# A minibinder on the sheet of a DUF503 protein

The surface this binder covers is mostly β-sheet, where aliphatic and aromatic side chains lie among a few polar ones, bordered by a loop and part of a helix. It belongs to a DUF503 domain-containing protein from a Bacillota bacterium.

Target sequence: MVVALMTLDLRLEAHSLKEKRMVVKSVLSRMHQRHNLSVYEASCHDVHNRACLAAAWVGPDPDSARRVLESVISLAEQAGAELLAQGLEFF

The starting design is a minibinder of 80 residues that meets this surface with three helices.

Starting sequence: GPNDRELIPVRVPINPEGEREEGEFTIAELATEVVEAAELYDRSTSRKEKRFALNINLAIATALTAEQRARLRAAVRALQ

The predicted pose of the binder on its target:
Amino acid sequence: MVVALMTLDLRLEAHSLKEKRMVVKSVLSRMHQRHNLSVYEASCHDVHNRACLAAAWVGPDPDSARRVLESVISLAEQAGAELLAQGLEFF
Amino acid sequence: GPNDRELIPVRVPINPEGEREEGEFTIAELATEVVEAAELYDRSTSRKEKRFALNINLAIATALTAEQRARLRAAVRALQ
């Protein structure tokens, strides 16, 4: 059993903080529906075209964690975000 | 080591409803919390309790610098 921290640094096509909040809310909702994650926007709160997400996950092995990370990246990209950076750390 | 006494402020979830309390913890204490939260996650049959366990681990991980997370990782492995 592994505990993972996942991070996503995203560029958004949002042109205002109001538009960004709507996009981020939708992305987080899809991640929660697809996976058992705790996830939130950890930084970049005042930057309308960026979202810096952090997530915690618990599961059986590192390969399962990598598949979850790939899935959440895909969900963000489907919402129009561009992946700038990703992170995966185990405890 | 000199960093074994370092106290790190963390706002830790205290219940599934999302209430948090501020505490100060050593890396060794945080490692214990991470392991206990992972065990809570594993034994829970409730989605709300599983989310609470994940919220604890997220709060701890995001309160730390990358260097502190590396020390946390080593401490967690030492408990297992």

Every structure here is computed, as is every judgment of binding drawn from it, and nothing is measured. Each round makes one swap in the binder and compares the result with the best design so far.

## Helix 2 across the sheet

Round 1. What is your best estimate: does p.Lys50His strengthen, weaken or preserve binding?

Prediction: Weakens it greatly, by this estimate. Lysine and histidine at this helix 2 position both only graze the target's loop residue Asn36. Next door, however, binder Arg51 loses its packing against target His32 and Ser38 and its hydrogen bond to the backbone of Leu37. The harm may be indirect, though these contacts do not establish its cause.

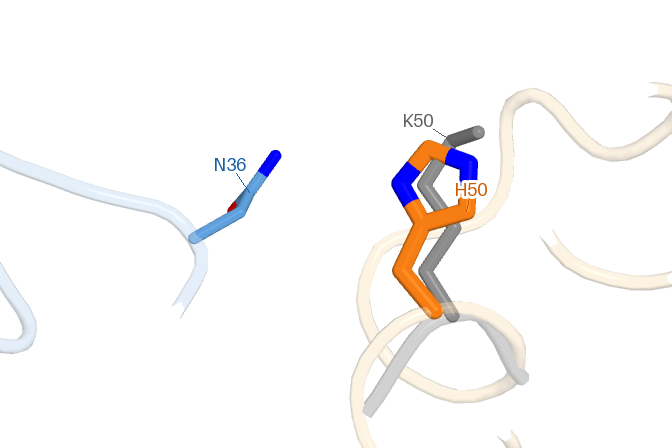
The swap p.Lys50His beside target Asn36, with the old side chain in gray, the new one in orange and the target in blue. Each close-up shows one of several predicted models, with close polar atoms joined by dashes; the text counts only contacts that most of the models share.

Round 2. Should we prioritize p.Leu54Ile when choosing binders to make?

Prediction: No; modelled binding falls sharply. Binder Leu54 nestles against target Leu37, Ser38, Trp57 and Val58, where loop meets sheet. With isoleucine, the binder cannot be placed reliably. The two side chains are equal in size and both hydrophobic, so shape probably matters: isoleucine branches closer to the backbone.

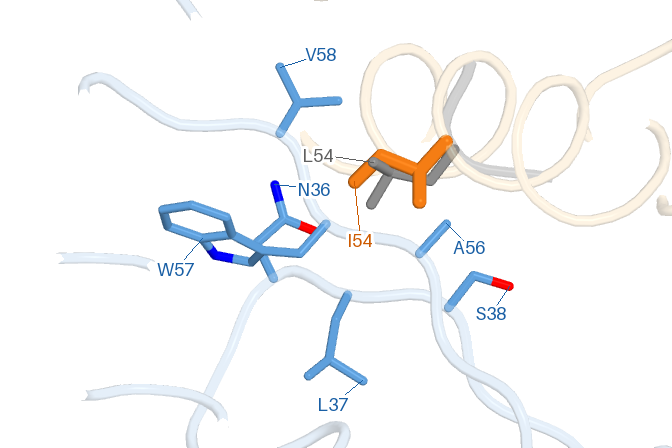
The swap p.Leu54Ile among target Leu37, Ser38, Trp57 and Val58.

Round 3. What's the binding verdict on p.Thr62Ala?

Prediction: Unfavorable, with much weaker binding expected. Binder Thr62 both rests against target Tyr40 and hydrogen bonds to it. Alanine has no hydroxyl and hardly reaches the ring, and binder Val34 also loses contact with target Val3. Threonine's mix of polar and nonpolar groups seems well matched to this tyrosine.

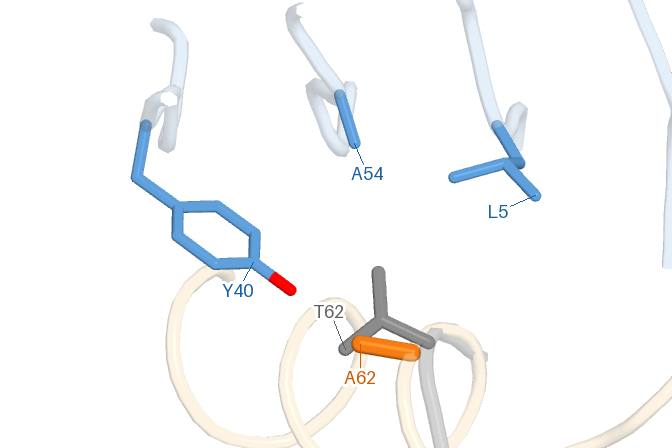
The swap p.Thr62Ala with target Leu5, Tyr40 and Ala54.

Round 4. Would you expect p.Ala61Arg to strengthen, weaken or preserve binding?

Prediction: Weaken it severely, by this estimate. Binder Ala61 sits against target Leu5 and Phe91, a hydrophobic patch on the sheet. The arginine variant yields no dependable arrangement of the complex, plausibly because this patch offers nothing to compensate for burying a charge.

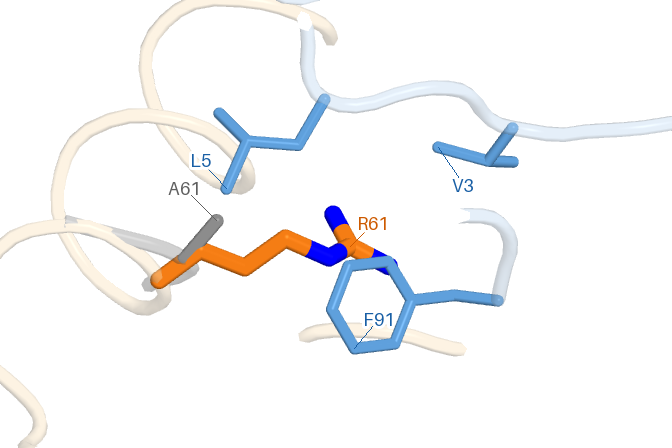
The swap p.Ala61Arg facing target Val3, Leu5 and Phe91.

Round 5. Does p.Asn55Tyr deserve priority among binders to make?

Prediction: No; computed binding drops steeply. Binder Asn55 makes a hydrogen bond to target Ser38, a natural pairing of small polar groups. With tyrosine the binder's placement becomes uncertain. A bulky ring probably cannot put its hydroxyl where the short amide sits.

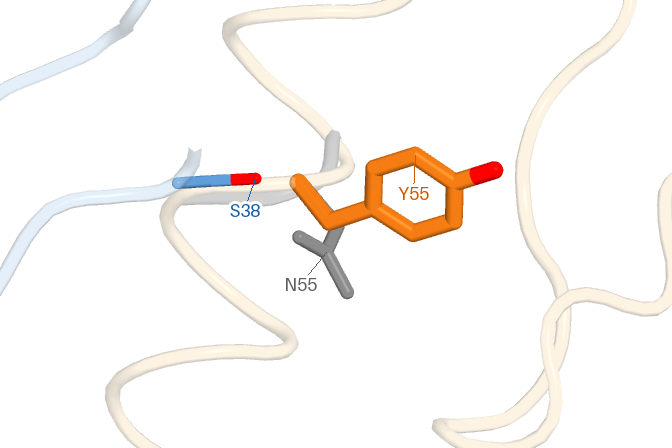
The swap p.Asn55Tyr beside target Ser38.

## The flanking helices and the middle of the interface

Round 6. What's the verdict on p.Tyr41Ile?

Prediction: Unfavorable, with far weaker modelled binding. Tyr41, on binder helix 1, lies against target Asn36 and Val58 and hydrogen bonds to Asn36. Isoleucine keeps only Val58. Binder Ala38 gains contact with target Met1 and Val58, but binder Leu54 loses target Ser38 and Val58. The aromatic ring may help seat this whole corner.

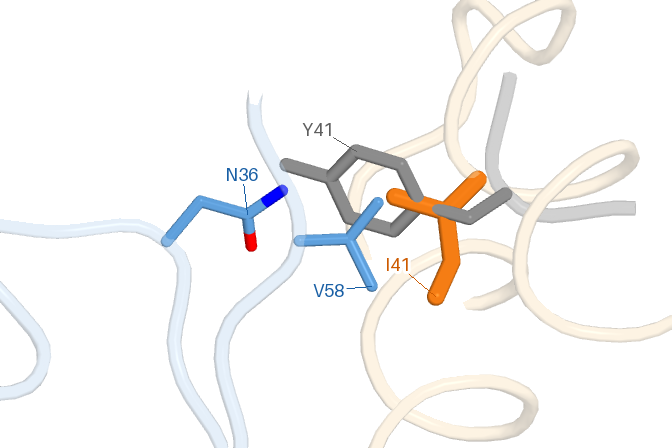
The swap p.Tyr41Ile with target Asn36 and Val58.

Round 7. By your estimate, does p.Arg69Leu strengthen, weaken or preserve binding?

Prediction: Weakens it greatly, as computed. Arg69, on binder helix 3, lies along target Leu5, Glu89 and Phe91 and forms a salt bridge with Glu89. Leucine, shorter and uncharged, merely brushes Leu5 and Glu89.

The surroundings rearrange too. Binder Arg73 takes up a salt bridge with target Glu89, and target Phe91 gains binder Val34 and Asn57 while losing Leu72. Binder Val34 also leaves target Val3. Apparently none of this replaces arginine's combination of reach and charge.

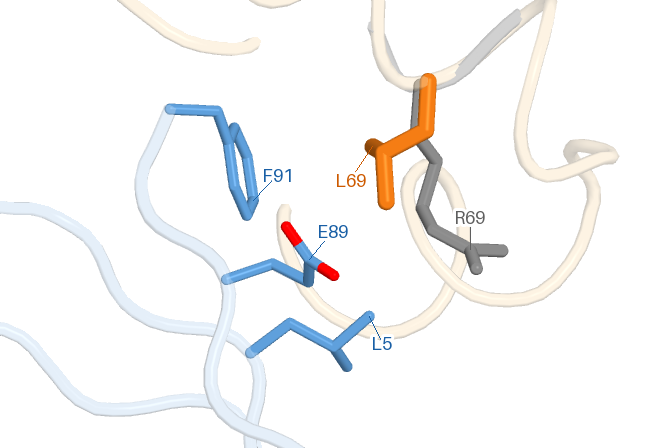
The swap p.Arg69Leu near target Leu5, Glu89 and Phe91.

Round 8. Should p.Leu54Glu move up our list of binders to make?

Prediction: No, move it down; expected binding falls a long way. The starting design remains the best design so far, with its Leu54 against target Leu37, Ser38, Trp57 and Val58. Glutamate leaves no trustworthy model of the complex. Stripping water from a carboxylate in this largely nonpolar spot is probably costly.

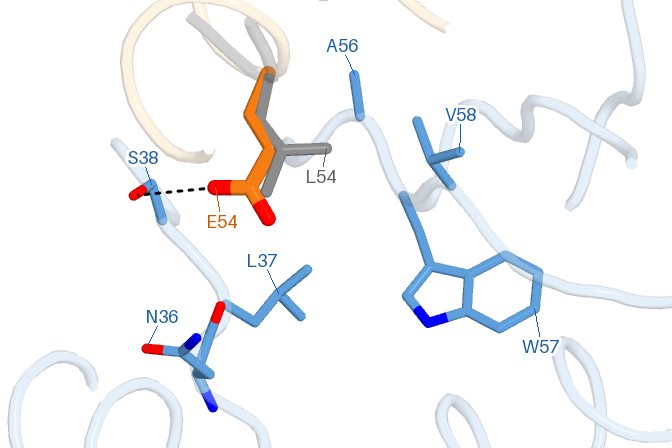
The swap p.Leu54Glu among target Leu37, Ser38, Trp57 and Val58.

Round 9. How would you judge binding after p.Thr62Tyr?

Prediction: Unfavorable, with much weaker computed binding. The new ring reaches target Ala42 and Ala54 but gives up threonine's hydrogen bond and packing with target Tyr40. Binder Val34 loses target Val3, and binder Arg51 loses target Leu37 and Ser38. Since alanine also fares badly, the particular fit of threonine to Tyr40 seems to be what counts.

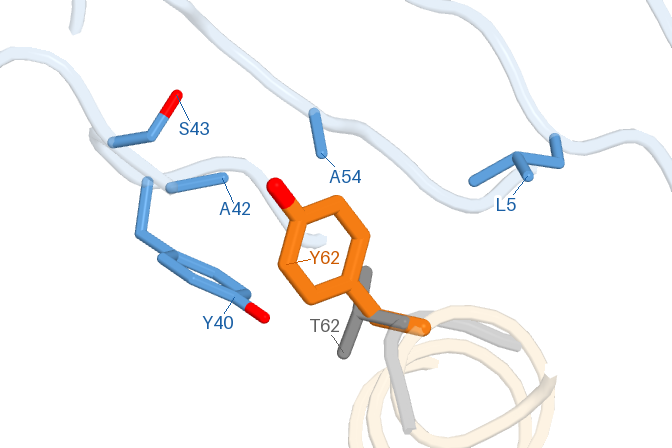
The swap p.Thr62Tyr with target Tyr40, Ala42 and Ala54.

Round 10. Does p.Asn57Ala strengthen, weaken or preserve binding, would you say?

Prediction: Strengthens it, by this estimate. Asn57, on binder helix 2, presses against target Val3, whereas alanine only skims target Val3 and Ala56. Binder Arg73 also gains a salt bridge with target Glu89. Removing a polar amide from a hydrophobic surface may help, as may alanine's greater liking for helices. This becomes the best design so far, and Ala57 is carried forward.

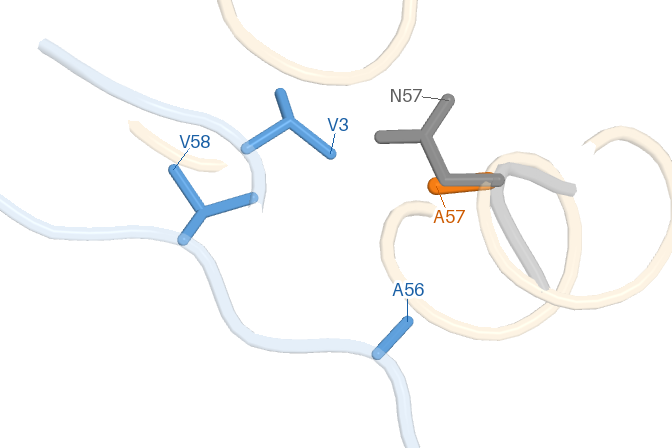
The swap p.Asn57Ala facing target Val3, Ala56 and Val58.

## Near the target's loop and outside the contact surface

Round 11. Is p.Tyr41Phe one to prioritize?

Prediction: No particular reason; modelled binding is about the same, and the swap is not kept. In the best design so far, binder Tyr41 rests only on target Val58, while phenylalanine touches both Val58 and Asn36. Set beside isoleucine, this suggests that the ring matters more than the hydroxyl. The bridge from binder Arg73 to target Glu89 disappears at no evident cost, so it may not explain the previous gain.

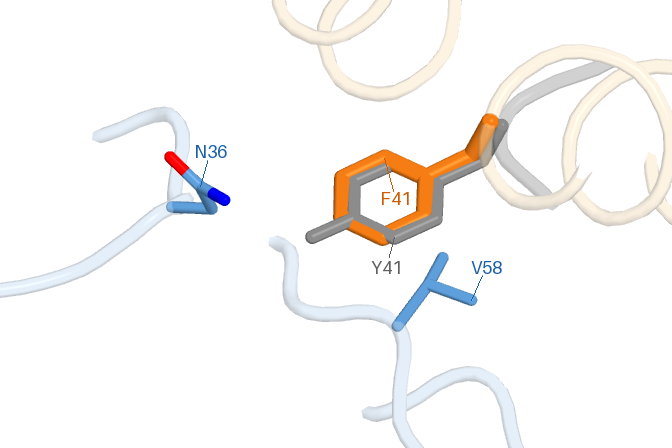
The swap p.Tyr41Phe with target Asn36 and Val58.

Round 12. What's the binding verdict on p.Lys50Asn?

Prediction: Unfavorable, with weaker binding expected. Lysine's glancing contact with target Asn36 gives way to no lasting contact, and binder Arg51 slips off target His32. These small changes explain little. Lysine may support helix 2 better than either asparagine or histidine does.

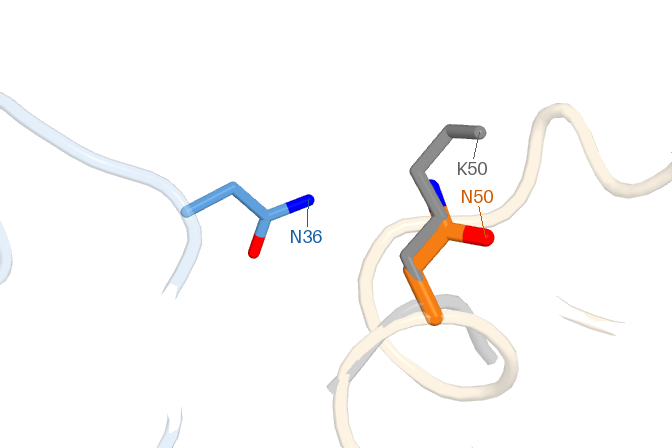
The swap p.Lys50Asn beside target Asn36.

Round 13. What is your estimate for p.Gly23Phe: is binding strengthened, weakened or preserved?

Prediction: Preserved, by this estimate. Position 23 lies on the binder's second strand, where neither glycine nor phenylalanine keeps in touch with the target. The added ring presumably has nothing to offer the interface, and glycine stays.

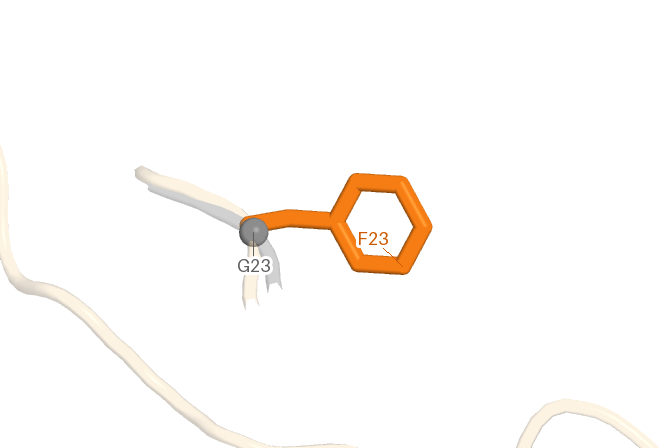
The swap p.Gly23Phe, with no target residue close enough to draw.

## Along and around helix 2

Round 14. Should we favor p.Leu58Ile when picking binders to make?

Prediction: No; computed binding falls sharply. Leucine and isoleucine both cover target Ser38, Tyr40, Ala54, Ala55 and Ala56 on the sheet, and the only loss is between binder Arg51 and target His32. The contacts do not account for so large a drop. Isoleucine's early branch may fit less snugly or suit the helix less well.

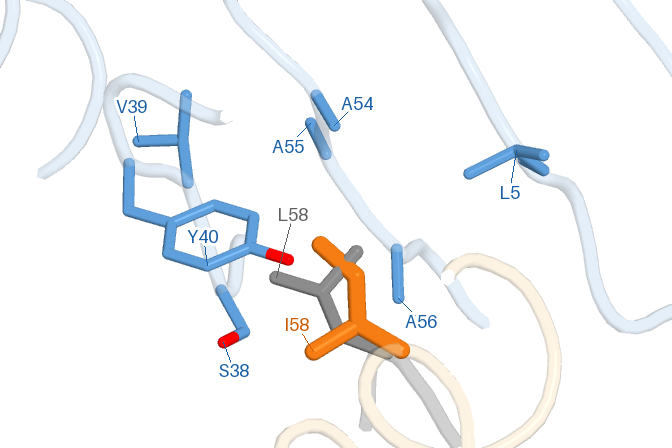
The swap p.Leu58Ile over target Ser38, Tyr40, Ala54, Ala55 and Ala56.

Round 15. What verdict would you give p.Ala61Leu?

Prediction: Favorable, with stronger modelled binding. Leucine meets the same target residues as alanine, Leu5 and Phe91, and probably buries more of their hydrophobic surface. The gain comes even though binder Arg73 stops packing against target Phe90 and binder Val76 leaves target Phe91. Leu61 joins Ala57 in the best design so far.

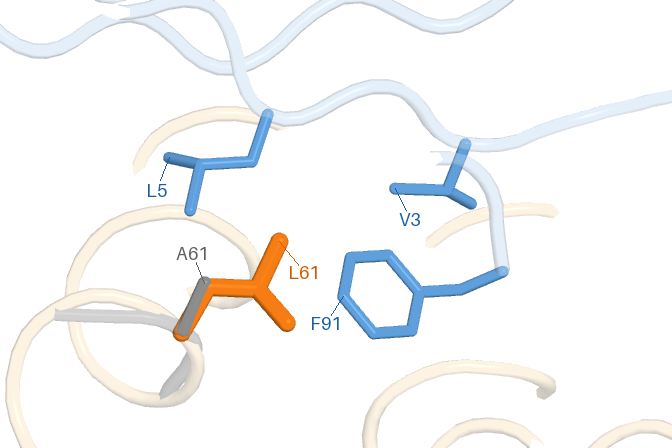
The swap p.Ala61Leu facing target Val3, Leu5 and Phe91.

Round 16. Would p.Ile56Leu strengthen, weaken or preserve binding?

Prediction: Preserve it, by this estimate, and the binder keeps Ile56. Neither side chain engages the target consistently. Binder Arg51 loses its packing with target His32 and Ser38 without apparent penalty, which cautions us against blaming earlier drops on those contacts alone.

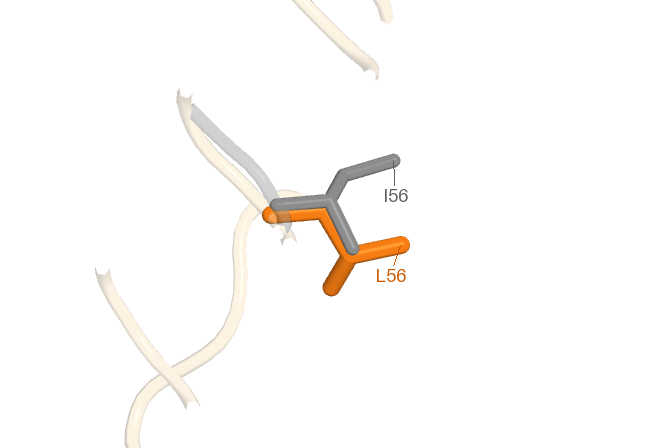
The swap p.Ile56Leu, with no target residue near enough to show.

Round 17. Should we prioritize p.Leu61Tyr?

Prediction: No; expected binding drops steeply. Binder Leu61 lies against target Leu5 and Phe91, but with tyrosine the complex cannot be modelled with confidence. This patch accepts alanine, prefers leucine and disfavors both arginine and tyrosine, which suggests room for a moderate aliphatic group but not for a larger one with a polar tip.

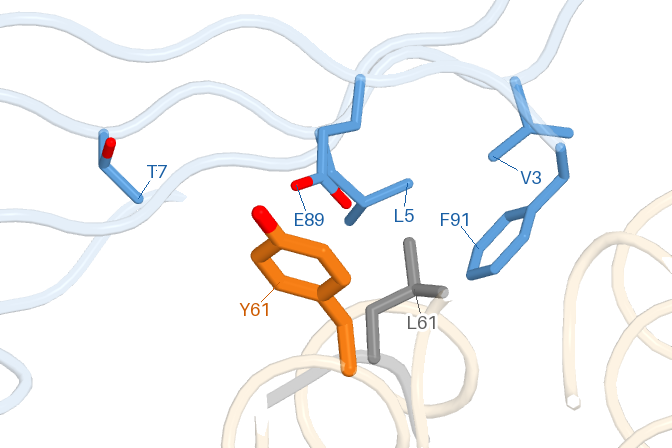
The swap p.Leu61Tyr near target Val3, Leu5, Glu89 and Phe91.

Round 18. What's the binding verdict on p.Leu54Asp?

Prediction: Unfavorable, with far weaker computed binding. Leucine's close fit to target Leu37, Ser38, Trp57 and Val58 gives way to faint contact with Asn36, Ser38, Ala56, Trp57 and Val58. Binder Tyr41 gains packing with target Met1 and a hydrogen bond to the backbone of target Val58, evidently too little in return. Together with isoleucine and glutamate, aspartate suggests that this site needs both leucine's shape and its nonpolar character.

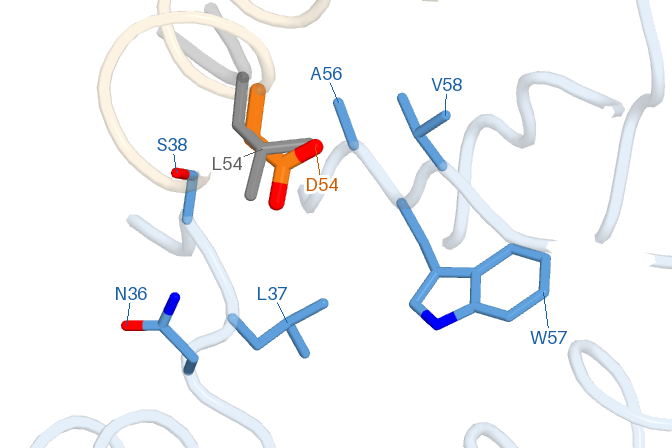
The swap p.Leu54Asp among target Asn36, Leu37, Ser38, Ala56, Trp57 and Val58.

Round 19. What is your best estimate: does p.Arg51Met strengthen, weaken or preserve binding?

Prediction: Preserves it, by this estimate. Binder Arg51 leans on target His32 and Ser38 and hydrogen bonds to the backbone of Leu37. Methionine instead lies against Leu37 and Ser38, while binder Arg47 gains a hydrogen bond to the backbone of target His35. A long, flexible side chain may suffice here without the charge. The swap is not carried forward.

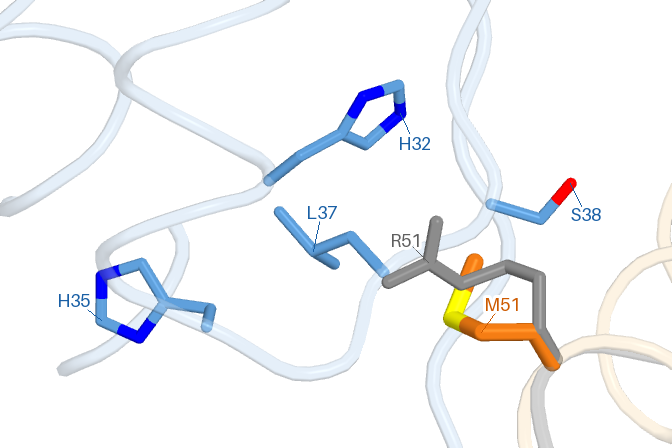
The swap p.Arg51Met with target His32, His35, Leu37 and Ser38.

## The interface as a whole

The best design overall is p.Asn57Ala + p.Ala61Leu, which is predicted to bind far better than the starting design.

Final sequence: GPNDRELIPVRVPINPEGEREEGEFTIAELATEVVEAAELYDRSTSRKEKRFALNIALAILTALTAEQRARLRAAVRALQ

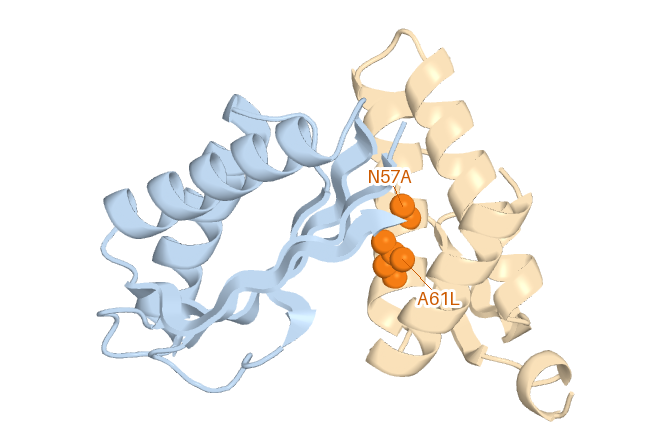
The whole final complex, with the target in pale blue, the binder in pale orange and the side chains changed by p.Asn57Ala + p.Ala61Leu as orange spheres.

So what does this target want from a binder? The predictions favor a helix that lays leucines across the sheet: binder Leu54 by target Leu37, Trp57 and Val58, binder Leu58 over target Tyr40 and the run of alanines, and binder Leu61 on target Leu5 and Phe91. They prefer alanine to asparagine at binder position 57, and they favor compact hydrogen-bonding partners alongside, with binder Asn55 meeting target Ser38 and binder Thr62 meeting target Tyr40.

On the flanks, they favor an aromatic ring at binder position 41, an arginine at 69 that reaches target Glu89, and lysine at binder position 50 despite its scant contact. Binder position 51 accepts arginine or methionine, and positions 23 and 56, outside the contact surface, tolerate the swaps tried.

The predictions advise against acidic side chains at binder position 54, arginine or tyrosine at 61, tyrosine at 55 or 62, and giving up the polar groups at 62 or 69. They also disfavor isoleucine at 41, 54 and 58, which suggests that on this surface a hydrophobic side chain must have a fitting shape as well.